A glutamate on one helix of the target stood out at this site: an arginine from the antibody's heavy CDR-H3 loop lay against it and paired with its charge. The target was an XRE family transcriptional regulator from Chloroflexota, and the binder an antibody Fv.

Target sequence: MRARLTERETNDLVFELEERKYGRRFTSMELAQKANVSLDDVNRVENQIPIEDAQVVGRIARALGVRPELLRKIAGCEEMSNDELNQLHACLRQPEGEAAPECAQIGLG

Starting Fv: VH: EVQLVESGGGLVRPGRSLRLSCTVSGFTPNFPAMSWVRQAPGKGLEWISFIRSKSDGGTKEYAASVKGRFTISRDDSKNIAYLQMNSLKTEDTAVYYCTRDEKFRGSDYYYYYMYVWGQGTTVTVSS VL: DIQMTQSPSSLSASVGDRVTITCRTSQDIGYILAWYQQKPGKAPKLLIFDAASLRTGVPSRFSGSGSGTVFTLTISSLQPEDFAAYYCQQAYNFPWTFGQGTRLEIK

Every structure and outcome here was a prediction, with no binding measurement behind it. Antibody residues are labelled heavy or light and numbered sequentially along each chain, not by an antibody scheme.

## Mutant 1: heavy F31L

Heavy F31L, in CDR-H1, came out far ahead in the prediction and became the template. Neither side chain kept a steady contact with the target, but heavy S55 gained a hydrogen bond to the backbone of target R8. The smaller leucine may have let the neighbouring loops settle differently.

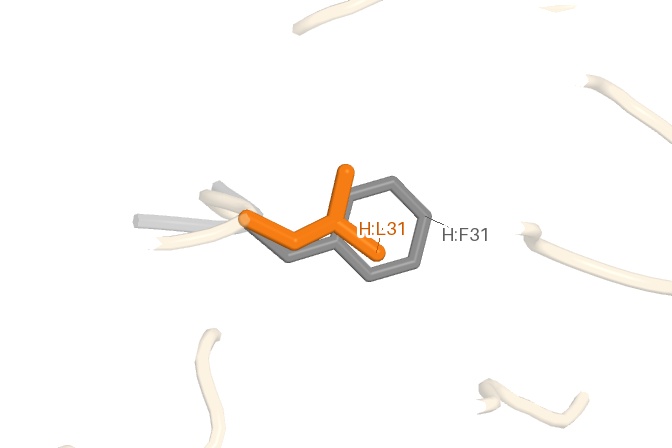
Heavy F31L, with the old side chain gray and the new one orange; target residues, blue in other close-ups, were too distant to draw. In every panel, a dashed line is a polar contact in that particular model; some don't hold up in repeat predictions, and the text doesn't count them.

## Mutant 2: heavy G106S

Heavy G106S, in CDR-H3, left predicted affinity essentially unchanged and was not kept. Serine, like glycine, only grazed target T27, so its hydroxyl apparently added nothing useful.

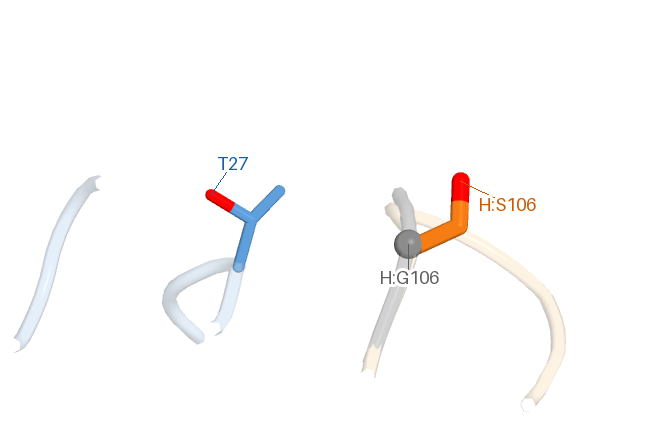
Heavy G106S beside target T27.

## Mutant 3: heavy P32V

The calculation strongly disfavored heavy P32V. This CDR-H1 proline had brushed target E7, and valine made only glancing contact with E7 and N47. The losses lay elsewhere: heavy F27 left target C77, heavy P29 left target Q48, and heavy K103 lost its hydrogen bond to target N11. Proline's rigid ring probably helped shape the loop.

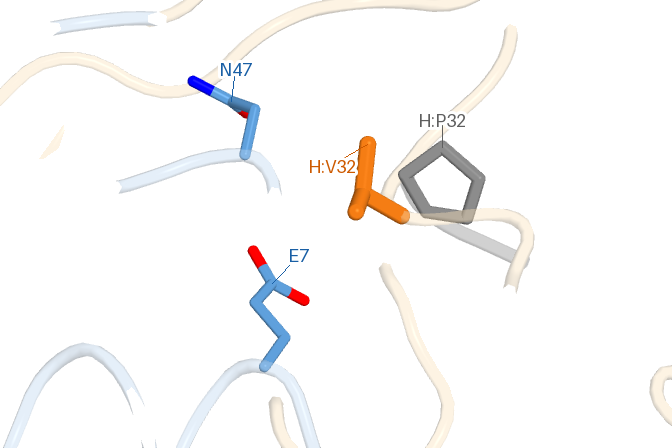
Heavy P32V with target E7 and N47.

## Mutant 4: heavy F27M

Heavy F27M was expected to reduce affinity. The CDR-H1 phenylalanine had rested against target R4, P50 and C77, whereas methionine scarcely reached P50. Heavy S55 also stopped packing against target R8. A broad, flat ring seemed to span these target loops better than a flexible chain.

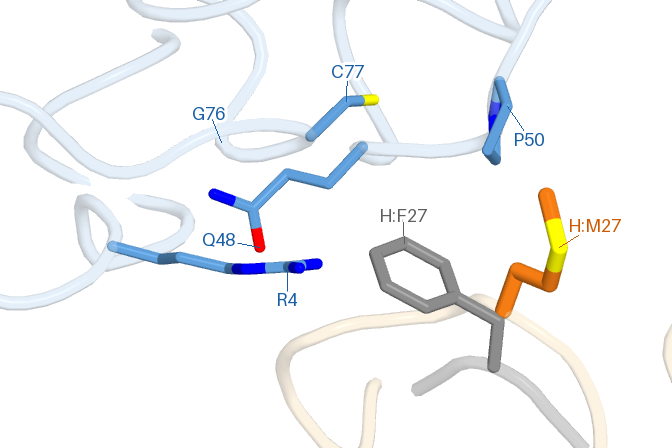
Heavy F27M among target R4, P50 and C77.

## Mutant 5: heavy N30D, G106L and Y115F

With heavy N30D, G106L and Y115F, the modelled interface deteriorated sharply. In CDR-H1, aspartate traded asparagine's hydrogen bonds to target Q48 and the L5 backbone for one to the E7 backbone. In CDR-H3, leucine merely skimmed target T27, while phenylalanine, lacking a hydroxyl, lost the hydrogen bond to target D40. Either polar change could have mattered, but neither was isolated.

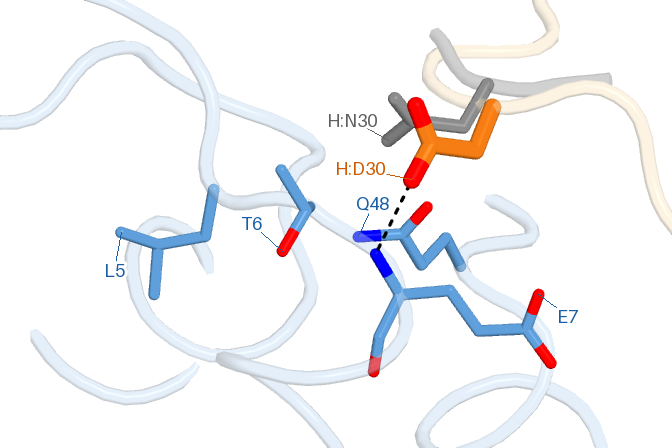
Heavy N30D with target L5, T6, E7 and Q48.

## Mutant 6: heavy S55Y and light F49L

Pairing heavy S55Y with light F49L put the design behind in the prediction. The CDR-H2 tyrosine leaned on target T6 instead of R8, though its backbone hydrogen-bonded to R8. In the light framework, leucine kept target L39 but lost D40. Heavy N30 and K103 also lost hydrogen bonds, which new light-chain packing against target M29 and L39 apparently did not offset.

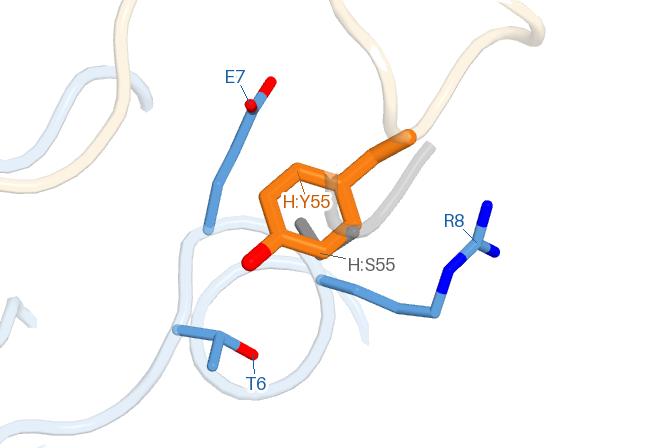
Heavy S55Y near target T6, E7 and R8.

## Mutant 7: heavy Y110L and Y115F

Heavy Y110L with Y115F, both in CDR-H3, was disfavored by the calculation. Leucine gave up tyrosine's packing against target F15, and phenylalanine again could not hydrogen-bond to target D40. Heavy E102 gained contact with target I49, but heavy S55 lost its bond to the target R8 backbone. The cost could not be assigned to one tyrosine.

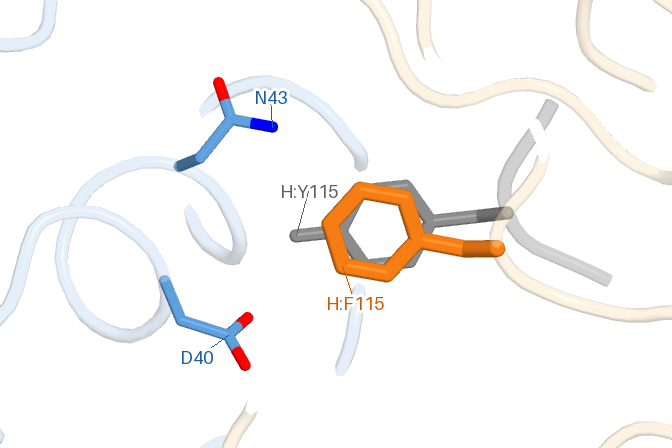
Heavy Y115F with target D40 and N43.

## Mutant 8: heavy K103N

Heavy K103N was expected to reduce affinity greatly. The CDR-H3 lysine had formed a salt bridge with target E7 and hydrogen bonds to N11 and, through its backbone, N47. Asparagine is shorter and neutral, so lost reach or charge was a plausible cause, but the mutant could not be placed reliably enough to tell.

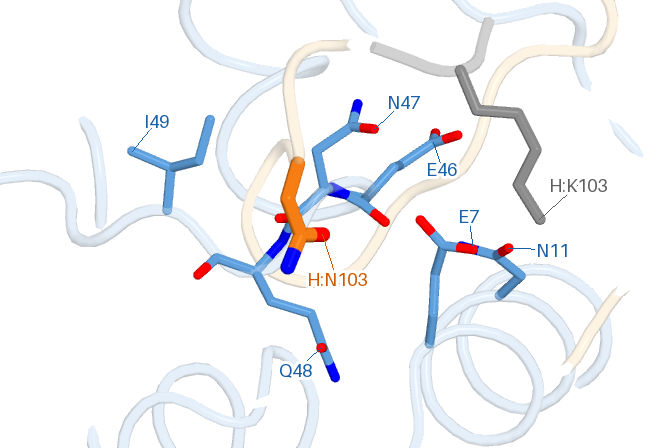
Heavy K103N laid onto the template's pose, with target E7, N11 and N47.

## Mutant 9: heavy P29V, G106L and Y110V

Heavy P29V, G106L and Y110V together fell far behind in the prediction. In the template, heavy P29 of CDR-H1 sat against target R4 and Q48, heavy Y110 against target F15, and heavy G106 just reached target T27. No dependable binding arrangement emerged for the mutant, so contacts could not identify the cause.

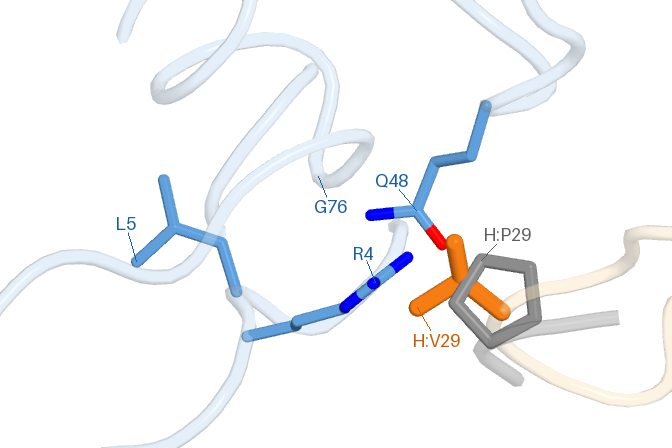
Heavy P29V with target R4, L5, Q48 and G76.

## Mutant 10: heavy P29G and Y110L, light F49L

The modelled interface deteriorated badly with heavy P29G, heavy Y110L and light F49L. Both heavy positions lost steady contact with the target, and the light leucine again retained only target L39. Heavy F27 also came away from target R4, P50 and C77, suggesting that flexible glycine had loosened CDR-H1.

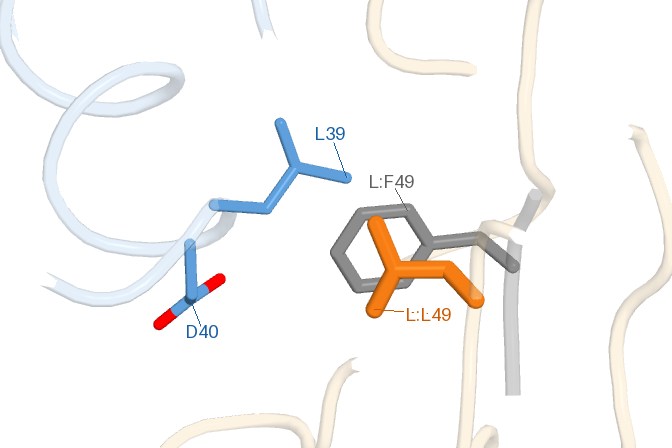
Light F49L beside target L39 and D40.

## Mutant 11: light R55E and T56H

Light R55E and T56H, in CDR-L2, were heavily disfavored by the calculation. Glutamate put a negative charge near target D40, where arginine had made slight contact, and histidine lost threonine's backbone and side-chain hydrogen bonds to that aspartate. Repulsion and lost bonding probably both contributed.

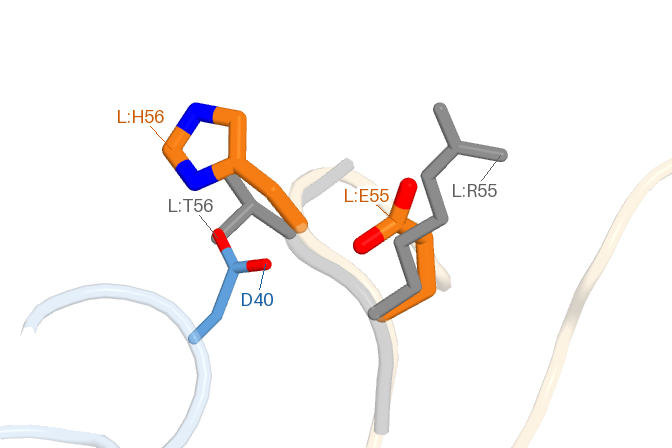
Light R55E and T56H around target D40.

## Mutant 12: heavy R105Y and Y110W

A large drop in affinity was predicted for heavy R105Y with Y110W. The arginine had made salt bridges with target E18 and E46, lain against T27, and hydrogen-bonded to F26 and S28. Tyrosine could not supply that charge, while tryptophan added bulk where heavy Y110 had met target F15. The mutant's placement was uncertain, leaving lost charge pairing a likely but unproven explanation.

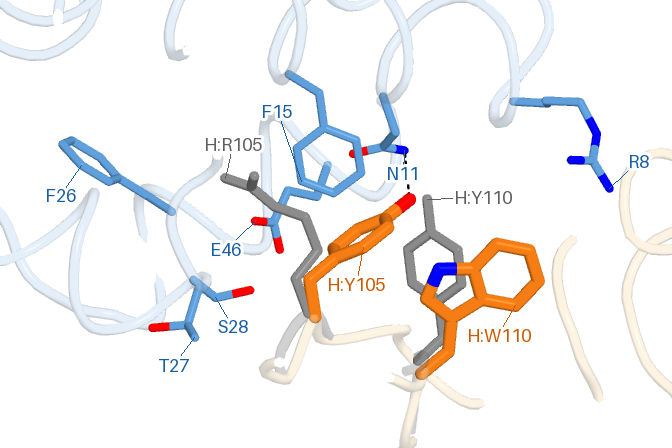
Heavy R105Y and Y110W with target F15, F26, T27, S28 and E46.

## Mutant 13: heavy S55D and light T56A

Heavy S55D with light T56A came out far behind in the prediction. The aspartate kept serine's contacts with target R8 and added hydrogen bonds to T6 and the E7 backbone, but brought its charge close to acidic E7. Alanine lost threonine's bonds to target D40, and heavy K103, Y110 and Y115 lost packing. The new bonds apparently could not cover these costs.

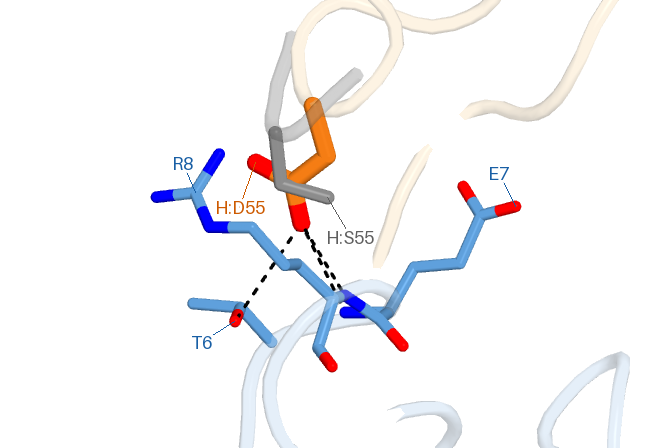
Heavy S55D with target T6, E7 and R8.

## Mutant 14: heavy E102T, F104I and Y115L

Heavy E102T, F104I and Y115L, all in CDR-H3, were favored by the calculation and became the template. Threonine hydrogen-bonded to target N47, where glutamate had bonded to N43. Isoleucine kept target N43 but released L39, which light S53 now contacted. Leucine lost tyrosine's bond to target D40. These contacts did not readily explain the gain, though removing a negative charge near an acidic surface may have helped.

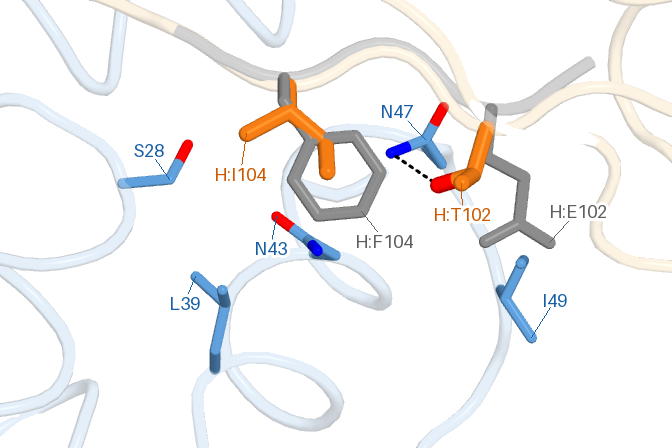
Heavy E102T and F104I with target L39, N43 and N47.

## Mutant 15: heavy L115Y and light R55K

Heavy L115Y with light R55K was expected to enhance affinity over the new template, and both changes were kept. Where leucine had made only marginal contact, the restored tyrosine hydrogen-bonded to target D40 and R44 and packed against D40 and I49. The light lysine, like arginine, just grazed target D40. Heavy T102 shifted its hydrogen bond to target N43, while heavy K103 lost its links to target E7 and N11. Tyrosine seemed the likelier contributor, but was not tested alone.

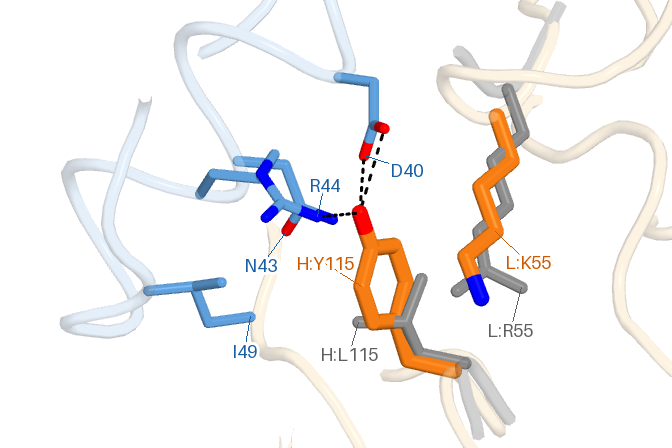
Heavy L115Y and light R55K with target D40, N43, R44 and I49.

## The resulting design

The best design carried heavy F31L, E102T and F104I and light R55K. It came out far ahead of the start in the prediction, with a confidently modelled interface.

Final Fv: VH: EVQLVESGGGLVRPGRSLRLSCTVSGFTPNLPAMSWVRQAPGKGLEWISFIRSKSDGGTKEYAASVKGRFTISRDDSKNIAYLQMNSLKTEDTAVYYCTRDTKIRGSDYYYYYMYVWGQGTTVTVSS VL: DIQMTQSPSSLSASVGDRVTITCRTSQDIGYILAWYQQKPGKAPKLLIFDAASLKTGVPSRFSGSGSGTVFTLTISSLQPEDFAAYYCQQAYNFPWTFGQGTRLEIK

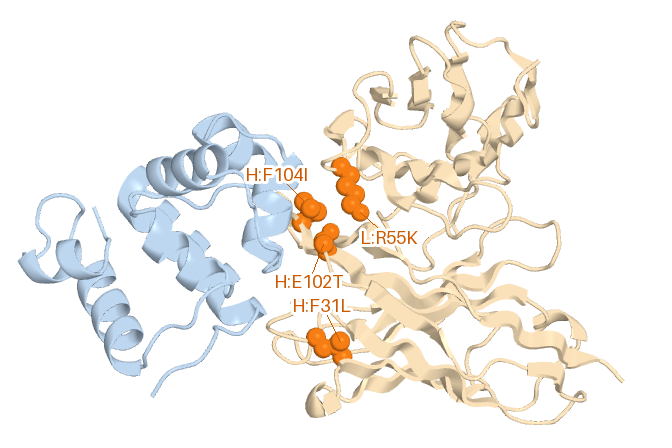
The final complex, with the target pale blue, the binder pale orange and side chains that differ from the start as orange spheres.

## What the target wanted

The predictions favored positive charge and hydrogen-bond donors facing the target's acidic residues: heavy R105 at target E18 and E46, and the hydroxyls of heavy Y115 and light T56 at target D40. Lysine was preferred to asparagine at heavy 103, although its salt bridge was absent from the best design.

They also favored aromatic rings at heavy 27 and, less certainly, heavy 110 and light 49. CDR-H1 did best with leucine at heavy 31 and proline at heavy 32 and probably 29. Smaller, neutral residues at heavy 102 and 104 were favored as part of a combined change.

The calculations argued against placing new carboxylates near target E7 or D40, replacing the CDR-H1 prolines, or removing the basic residues at heavy 103 and 105, though several of these warnings rested on changes made together.